Designing an antibody against maize streak virus Rep

The target is the Rep endonuclease domain of replication-associated protein A from maize streak virus genotype A.

Target sequence: SHRNANTFLTYPKCPENPEIACQMIWELVVRWIPKYILCAREAHKDGSLHLHALLQTEKPVRISDSRFFDINGFHPNIQSAKSVNRVRDYILKEPLAVFERGTF

Starting antibody Fv, numbered sequentially along each chain: VH: QVQLVQSGAEVKKPGSSVKVSCKASGYTFTDGLISWVRQAPGQGLEYLGIIVPKNGSTNYNEKFKGRVTITADKSTSTAYMELSSLRSEDTAVYYCARLPVPDDEDNGNIQVWGQGTMVTVSS VL: DVVMTQSPLSLPVTLGQPASISCRSSQSLLLVDGDSALYWFQQRPGQSPRRLIYEASNRDSGVPDRFSGSGSGTDFTLKISRVEAEDVGVYYCMQFLRFPITFGQGTKLEIK

Modelled complex:
Amino acid sequence: SHRNANTFLTYPKCPENPEIACQMIWELVVRWIPKYILCAREAHKDGSLHLHALLQTEKPVRISDSRFFDINGFHPNIQSAKSVNRVRDYILKEPLAVFERGTF
Amino acid sequence: QVQLVQSGAEVKKPGSSVKVSCKASGYTFTDGLISWVRQAPGQGLEYLGIIVPKNGSTNYNEKFKGRVTITADKSTSTAYMELSSLRSEDTAVYYCARLPVPDDEDNGNIQVWGQGTMVTVSS
Amino acid sequence: DVVMTQSPLSLPVTLGQPASISCRSSQSLLLVDGDSALYWFQQRPGQSPRRLIYEASNRDSGVPDRFSGSGSGTDFTLKISRVEAEDVGVYYCMQFLRFPITFGQGTKLEIK
């Protein structure tokens, strides 16, 4: 389960364009009033493409379904972002592509 | 009193567009979500889309993708729903409704539907 | 899409007797802490819908206590302990966890 206004998503082996991924995730959480999203594509050590997202909403996201944030069949690890600054720094360290929406 | 007041009934020809307004009063317009739902004669309720007036975020039912546009004007506390390329099966009562935002104040006390707007599509 | 299925679709009830309406979702509506994103609405003849129950079991302000909601996850029930003449109308369940928002088909409650 997940109950937090700050959500960190990791999509392993996900080739989605960060802008499209941001749109899909943003639409999933409209009821919790999304404030900010950052999506970045990166190359993982095994050569596969990974997608990371940091999502901030005005109300805590309230879910228990691990599949809630699936986009186009890609299933993410869902974590609370305790330190949003550190998560954002991590995502932006060496991205191949980045997209941001809203106000951090 | 919390109210949503909708624009009046419309008779439209196939292929045209309709824009229904929904004016909010009695609460802070940016403190909630406005959804649009329709009900064809004798039928159940069908979701069209939703808007977050605070930031303009929307979600549209894929069934209506490309035909529905929902907007909000914060200066007049009014939401709008526009449905284009009208067909006879779009004949329905169109409702706006304030849906709960998940917090204590909205969940317990603030739920309101507009009076409905009959849209008739006939040639 | 999350399919919401109501049973029965037509519910004739004798005044003063209980009524029960079932709603099932094709996917779990479970939130955290045991709450579910399931809502019940009443639509009296000629009127806009009115919310009765939010998050499966919470009665809205001004809703008589003869109305109660129960259930979690995928199976939900609306009960009216003693039906009154003013309860005539169509009852809808609605989920608001996943888009698109979807409604059950409606249950028409009539006094027989």
């Amino acid at each position: 389960s997940h109950r937090n206004a700050n959500t960190f998503l990791t999509y392993p082996k996900c080739p989605e364009n960060p802008e499209i991924a941001c749109q899909m995730i943003w639409e999933l959480v409209v009821r919790w009033i999304p404030k900010y999203i950052l999506c970045a594509r990166e190359a993982h050590k095994d050569g596969s493409l990974h997608l990371h997202a940091l999502l901030q909403t005005e109300k805590p996201v309230r879910i228990s379904d691990s599949r809630f944030f699936d986009i186009n069949g890609f299933h993410p690890n869902i974590q609370s972002a305790k330190s949003v600054n550190r998560v954002r720094d991590y995502i932006l360290k060496e991205p191949l592509a980045v997209f941001e929406r809203g106000t951090f | 009193q919390v109210q949503l007041v909708q624009s009046g009934a419309e008779v439209k020809k196939p292929g045209s567009s309709v824009k229904v307004s929904c004016k909010a009063s009695g609460y802070t317009f940016t403190d909630g979500l406005i959804s649009w739902v329709r009900q064809a004669p004798g039928q159940g309720l069908e979701y069209l889309g939703i808007i977050v007036p605070k930031n303009g975020s929307t979600n549209y039912n894929e069934k209506f993708k490309g035909r529905v546009t929902i907007t909000a004007d914060k200066s007049t506390s009014t939401a709008y729903m526009e449905l284009s390329s009208l067909r006879s099966e779009d004949t329905a009562v169109y409702y706006c409704a304030r849906l709960p935002v998940p917090d204590d104040e909205d969940n317990g006390n603030i739920q309101v539907w507009g009076q409905g707007t009959m849209v008739t599509v006939s040639s | 899409d999350v399919v919401m299925t109501q049973s029965p679709l037509s519910l004739p009830v004798t005044l003063g007797q209980p009524a029960s309406i079932s709603c099932r979702s094709s996917q779990s509506l479970l939130l955290v802490d045991g709450d579910s994103a399931l809502y019940w609405f009443q639509q009296r003849p000629g009127q806009s819908p009115r919310r009765l129950i939010y998050e499966a079991s919470n009665r809205d302000s001004g809703v008589p206590d003869r109305f109660s909601g129960s259930g979690s996850g995928t199976d939900f029930t609306l009960k009216i302990s003693r039906v009154e003449a003013e309860d005539v109308g169509v009852y809808y369940c609605m989920q608001f966890l996943r888009f698109p928002i979807t409604f059950g088909q409606g249950t028409k409650l009539e006094i027989k």

Nothing here was measured; every structure and outcome is a computed prediction.

The first step is light-chain R98->L. The arginine forms a salt bridge with target D65 and rests against target F68. Should this swap be adopted, the target is predicted to be held about equally tightly. Leucine keeps the F68 contact without the charge, so the salt bridge seems dispensable. The starting design stays.

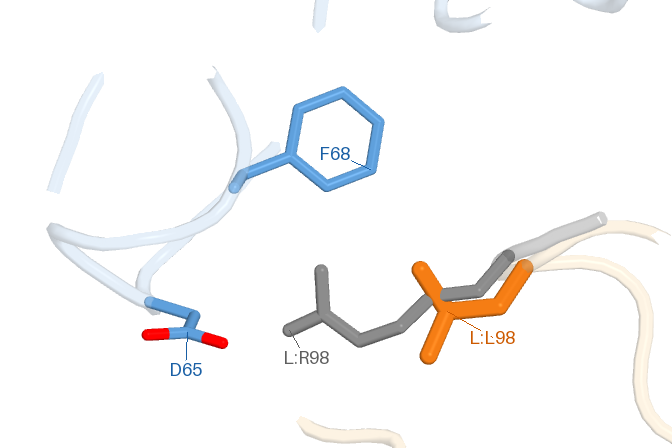
Light-chain R98->L beside target D65 and F68, with the old side chain gray, the new one orange and target residues blue. In every panel, a dashed line is a polar contact in that particular model; the discussion ignores those that don't recur across predictions.

Step two combines heavy-chain N59->K, where asparagine grazes target E27, with light-chain L30->Q, whose backbone hydrogen-bonds to target S64. This variant is expected to bind much like the best design so far, and is dropped. Lysine makes a salt bridge with E27 to no evident benefit, and glutamine preserves the backbone bond.

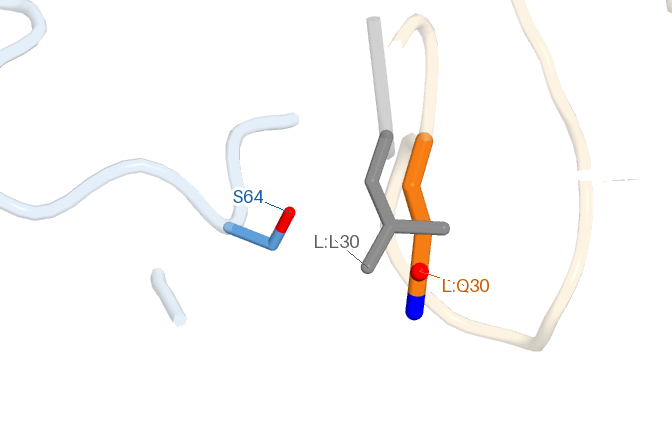
Light-chain L30->Q beside target S64.

Step three is heavy-chain D103->Y / light-chain L97->F. The aspartate lies against target K59 in a salt bridge, and the leucine touches target F68. The model says the pair greatly weakens the interface. It cannot place the antibody reliably, so there are no new contacts to read. Lost charge or added bulk could be responsible.

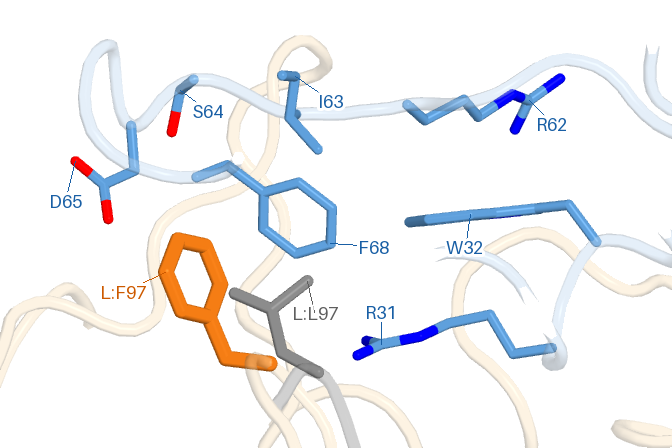
Light-chain L97->F near target R31, W32 and F68.

Step four takes light-chain L30->Q alone, at the residue bonded to target S64. The predicted effect is a wash, and leucine stays. The hydrogen bond survives, as suits a contact made by the backbone and not the side chain.

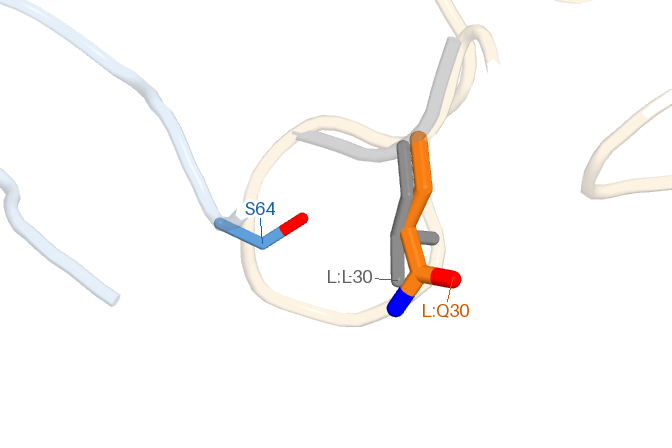
Light-chain L30->Q with target S64.

Step five is heavy-chain V52->D / D103->E. Valine sits against target I33, while aspartate pairs with target K59. The computed result is no real change from the best design so far, which stands. Heavy-chain D52 still touches I33. The longer E103 reaches target W32 and R62 as well as K59, hydrogen-bonding to W32 and moving its salt bridge to R62. These added contacts alone do not explain the flat result.

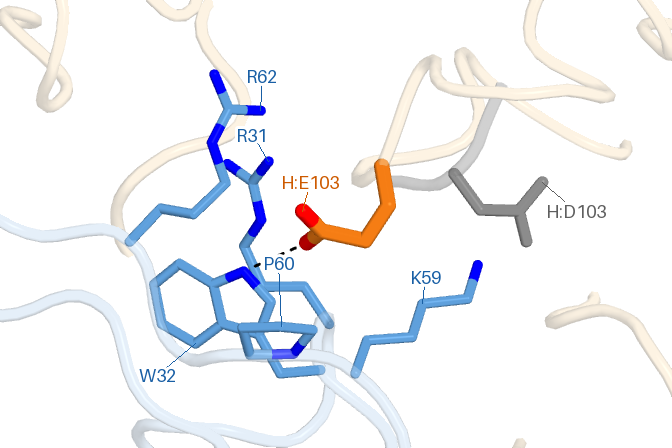
Heavy-chain D103->E among target W32, K59 and R62.

Step six joins heavy-chain V52->R to light-chain L97->I / R98->H / F99->N. The valine touches target I33, the leucine and arginine touch target F68, and the phenylalanine covers target V30; the arginine also pairs with target D65. With these swaps, the target is expected to be held far more weakly. No dependable binding arrangement emerges. Putting polar groups against I33 and V30 is a plausible cause, but no swap is isolated.

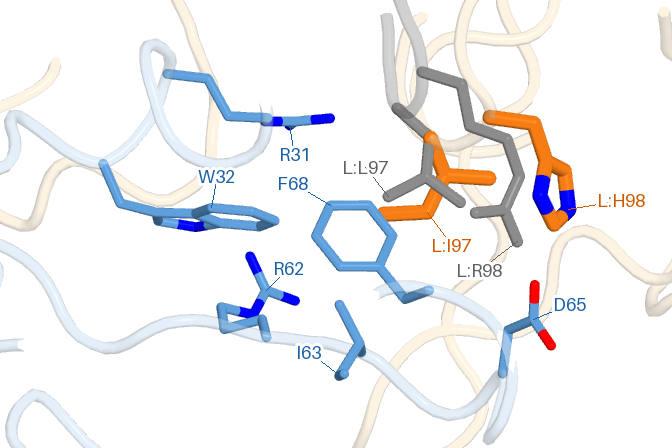
Light-chain L97->I / R98->H near target D65 and F68.

Step seven is heavy-chain V52->W / light-chain F96->Q. Valine contacts target I33, and phenylalanine lies along target R31 while its backbone hydrogen-bonds to that residue. This variant is predicted to be a much weaker binder than the best design so far. Its placement is uncertain: tryptophan may crowd the site, or the phenylalanine ring may be missed.

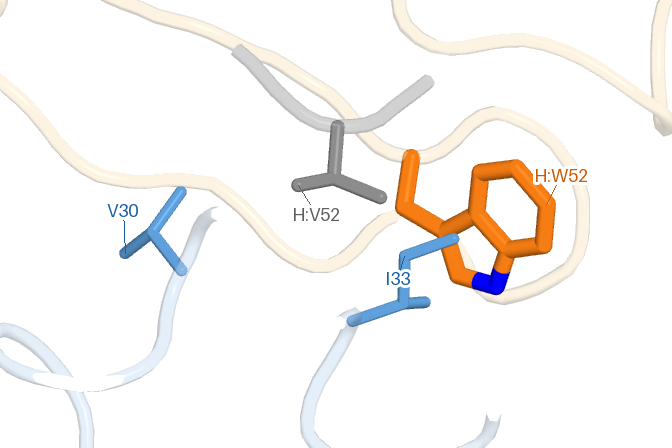
Heavy-chain V52->W beside target V30 and I33.

Step eight tries light-chain R98->H alone, again replacing the partner of target D65 and F68. The model says the interface is about as good as before, and arginine stays. Histidine makes no lasting contact, which suggests that this position contributes little and was not by itself the trouble in step six.

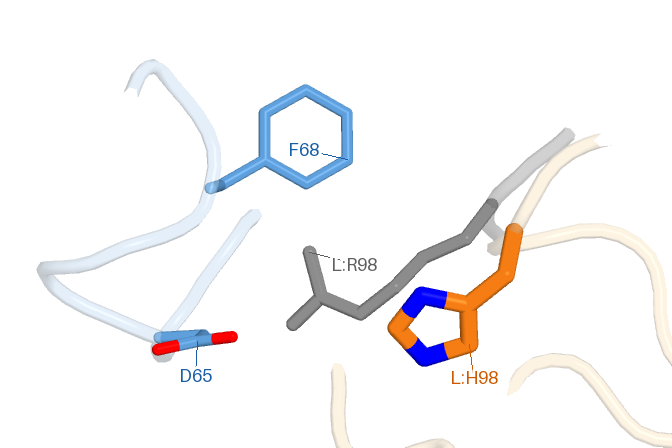
Light-chain R98->H beside target D65 and F68.

Step nine isolates heavy-chain D103->E, lengthening the acid paired with target K59. The prediction is an improvement, and the swap is carried forward. Glutamate lies against target W32, K59, P60 and R62 and forms a salt bridge with R62. One extra methylene apparently lets the same charge find a better setting. In hindsight, heavy-chain V52->D probably cancelled this gain in step five, perhaps by putting a charge against the nonpolar target I33.

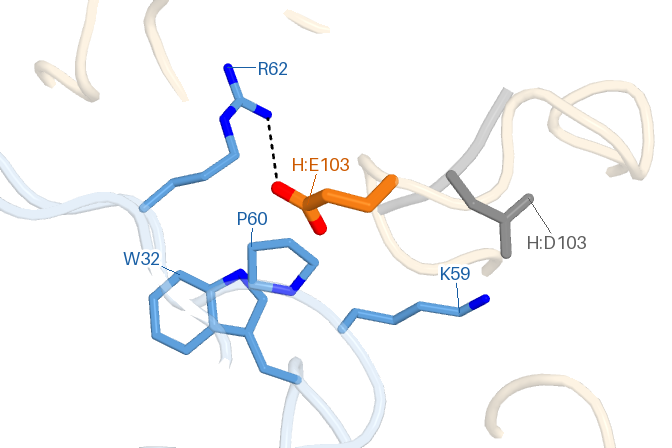
Heavy-chain D103->E among target W32, K59, P60 and R62.

Step ten is heavy-chain V52->Q / light-chain F99->L, at residues touching target I33 and V30 respectively. The pair is computed to improve on the best design so far, and both swaps are kept. Glutamine retains I33 and adds a hydrogen bond to the backbone of target P34, while leucine touches target E27 as well as V30. Neighbors adjust: heavy-chain N55 gives up its own bond to P34, heavy-chain S57 bonds to target R101, and light-chain L31 settles against target R31 and W32. Either swap could account for the gain.

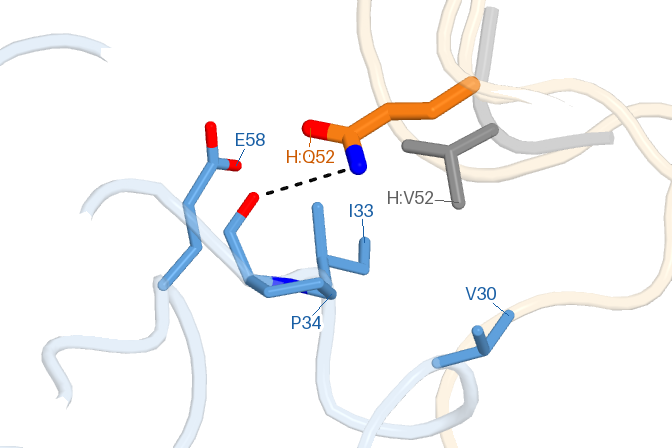
Heavy-chain V52->Q near target I33 and P34.

Step eleven is heavy-chain Q52->E / N109->E. The glutamine contacts target I33 and the P34 backbone, and the asparagine has no regular target partner. Should both be adopted, the predicted hold on the target is weaker. Heavy-chain E52 keeps I33 but loses the hydrogen bond, and E109 stays unengaged. Glutamate cannot donate to a backbone carbonyl as glutamine can, which is a likely reason, though the second acid may contribute.

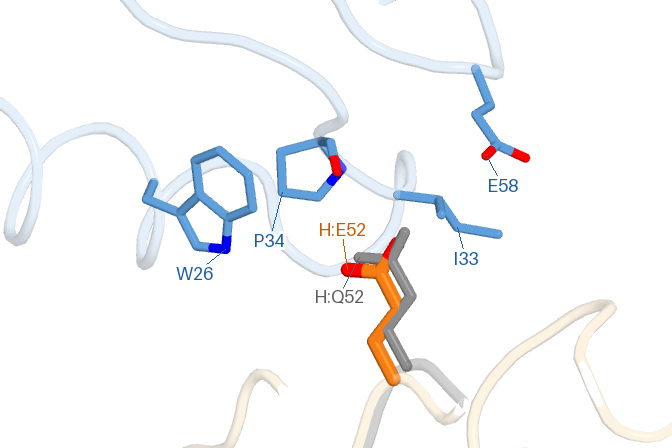
Heavy-chain Q52->E near target W26, I33 and P34.

Step twelve combines heavy-chain S57->Y / G108->K with light-chain V32->S / D33->E. The old serine touches target W26 and hydrogen-bonds to it and to target R101, while the glycine has no stable contact. The valine meets target R62 and I63, and the aspartate now only brushes target R3. This variant is predicted to bind more strongly than the best design so far, and all four swaps go forward.

Heavy-chain Y57 spreads its ring across target W26, V30 and R101, and heavy-chain Q52 trades its I33 contact for a hydrogen bond to W26. Light-chain E33 reaches R3 for a salt bridge, light-chain S32 keeps R62, and heavy-chain K108 finds no steady partner. The broader ring and longer acid are plausible contributors, but this step cannot separate them.

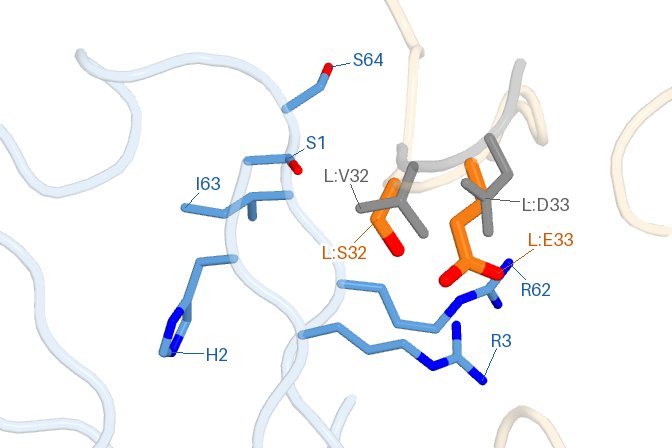
Light-chain V32->S / D33->E near target R3, R62 and I63.

Step thirteen is heavy-chain Y57->D, replacing the ring that covers target W26, V30 and R101. The model says this weakens the interface. Aspartate hydrogen-bonds to W26 and pairs with R101, but leaves V30. Heavy-chain Q52 also loses its hydrogen bonds, and heavy-chain E103 its bridge to target R62. Broad aromatic contact seems worth more on this patch than a matched charge.

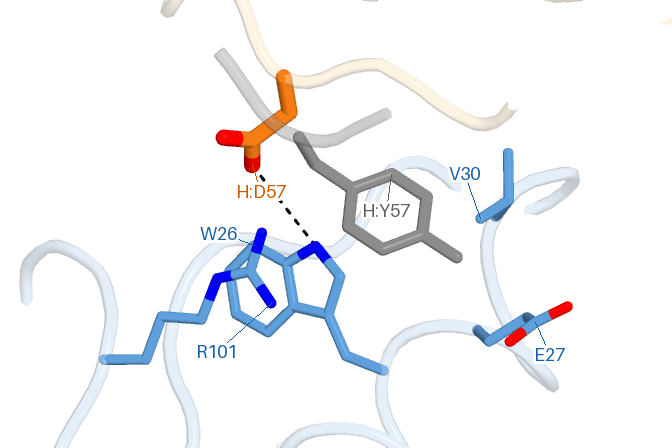
Heavy-chain Y57->D among target W26, V30 and R101.

Step fourteen brings heavy-chain Q52->R / N55->S together with light-chain L31->E / R98->H. The glutamine bonds to target W26 and P34, and the asparagine skims those two and R101. The leucine rests on target W32 and R62, and the arginine on target F68. The predicted effect is a severe impairment, with no trustworthy placement of the antibody. Arginine at heavy-chain 52 also featured in step six, which makes it a suspect, although it had company both times.

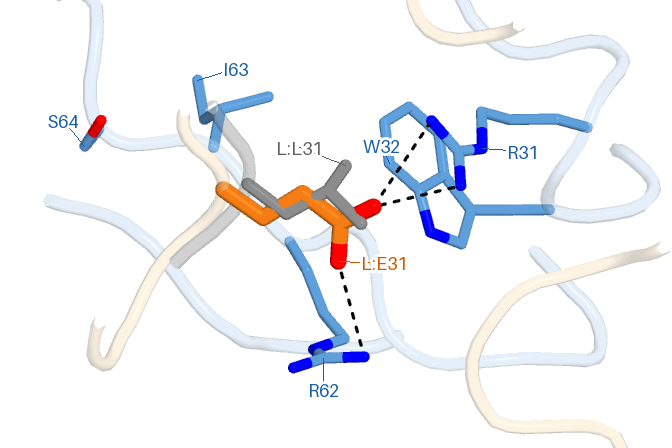
Light-chain L31->E near target R31, W32 and R62.

Step fifteen is heavy-chain Q52->A / Y57->S, shrinking the glutamine bonded to target W26 and P34 and the tyrosine over target W26, V30 and R101. The computed result is a large regression from the best design so far. Alanine touches target I33 and serine bonds to W26, while heavy-chain L33 loses target V30. Heavy-chain N55 recovers the P34 bond, evidently without making up the difference. Together these two positions appear to anchor this side of the interface.

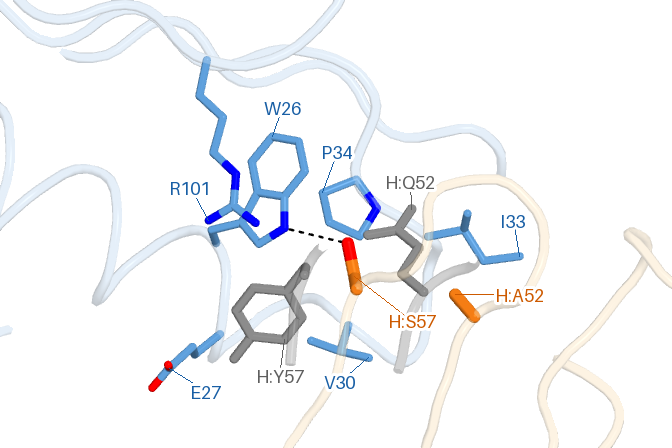
Heavy-chain Q52->A / Y57->S near target W26, V30, I33, P34 and R101.

Step sixteen is heavy-chain Q52->V / Y57->D / E103->D with light-chain F96->N. The first two hold the patch around target W26, the glutamate now bridges target R3 and R62, and the phenylalanine lies on target V30 and R31. With these swaps, the target is expected to be held more weakly. The antibody shifts: heavy-chain V52 meets target I33, and the aspartates at 57 and 103 pair with target R101 and K59. Light-chain N96 keeps only the backbone bond to R31. Losing two rings may matter, but the shift makes blame hard to assign.

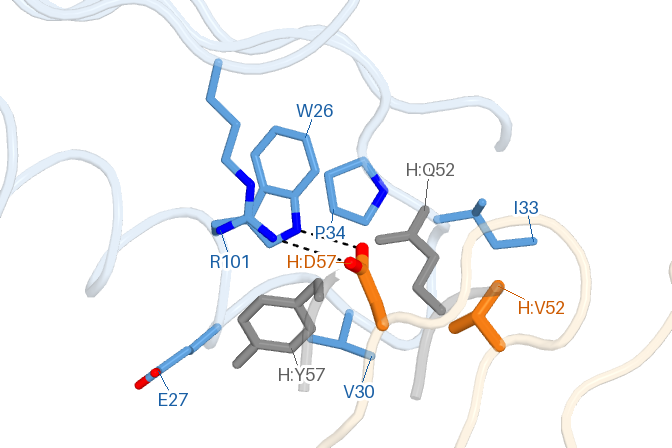
Heavy-chain Q52->V / Y57->D near target W26, I33 and R101.

Step seventeen tests light-chain L31->E alone, where leucine nestles against target W32 and R62. This variant is predicted to be a weaker binder than the best design so far. Glutamate forms salt bridges with target R31 and R62, but the W32 contact goes, as does the bridge from heavy-chain E103 to R62. The new acid probably competes for an arginine that already has partners. The milder loss suggests that other swaps added to the damage in step fourteen.

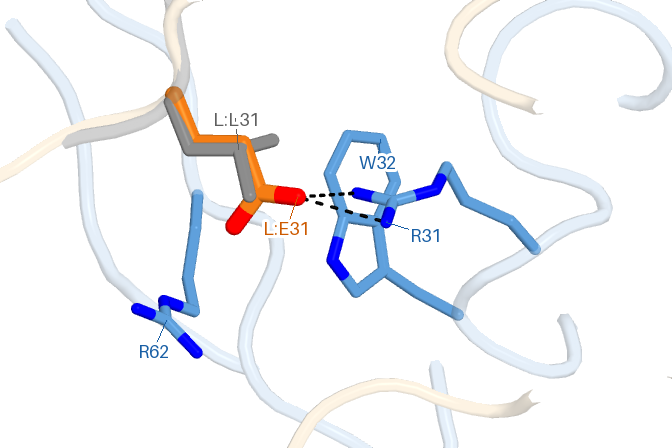
Light-chain L31->E among target R31, W32 and R62.

Step eighteen is light-chain L31->I / L97->I. The first leucine touches target W32 and R62, and the second target F68. The model says the pair weakens the interface. Light-chain I31 contacts target R31 and W32 and bonds backbone to backbone with target S64. Light-chain I97 keeps F68, though its neighbor R98 loses it. The contacts do not clearly explain the decline; isoleucine's branching close to the backbone may fit less well at one or both sites.

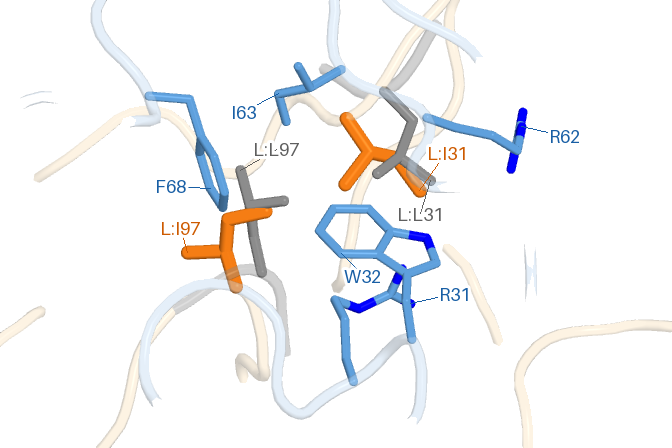
Light-chain L31->I / L97->I near target R31, W32, R62 and F68.

The best design overall comes from step twelve and is predicted to bind far better than the start, with a confidently modelled interface. It carries heavy-chain V52->Q / S57->Y / D103->E / G108->K and light-chain V32->S / D33->E / F99->L.

Final sequence: VH: QVQLVQSGAEVKKPGSSVKVSCKASGYTFTDGLISWVRQAPGQGLEYLGIIQPKNGYTNYNEKFKGRVTITADKSTSTAYMELSSLRSEDTAVYYCARLPVPEDEDNKNIQVWGQGTMVTVSS VL: DVVMTQSPLSLPVTLGQPASISCRSSQSLLLSEGDSALYWFQQRPGQSPRRLIYEASNRDSGVPDRFSGSGSGTDFTLKISRVEAEDVGVYYCMQFLRLPITFGQGTKLEIK

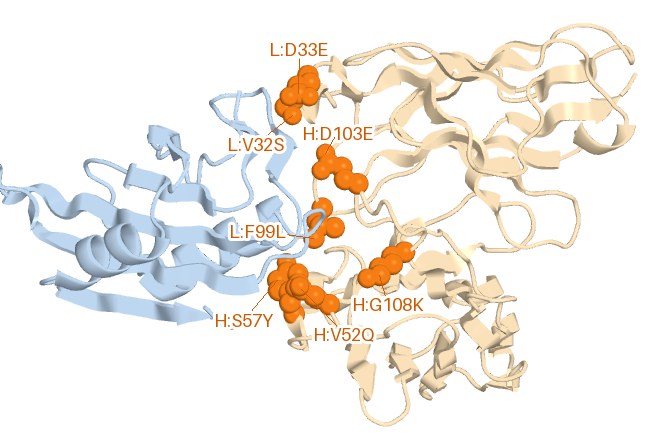
The final complex, with the target pale blue, the antibody pale orange and side chains that differ from the start as orange spheres.

The predictions favor a binder that covers the patch around target W26 and V30 and supplies well-placed acids to target R3 and R62. On the first patch, they prefer tyrosine to aspartate at heavy-chain 57, alongside a neutral hydrogen-bonding glutamine at heavy-chain 52. At the arginines, reach seems to matter. Glutamate at heavy-chain 103 is the one gain shown by a lone swap, and light-chain E33, D35 and E55 complete the salt bridges.

The favored design also keeps nonpolar light-chain side chains against the target: L31 on target W32 and R62, F96 on target V30 and R31, L97 on target F68, and L99 on target E27 and V30. Light-chain positions 30 and 98 tolerate the lone swaps tried.

The predictions argue against acids at heavy-chain 57 or light-chain 31, even though they make new salt bridges, and against shrinking heavy-chain 52 and 57 together. Charged or very bulky residues at heavy-chain 52 also look unfavorable, though that evidence comes entirely from combined swaps.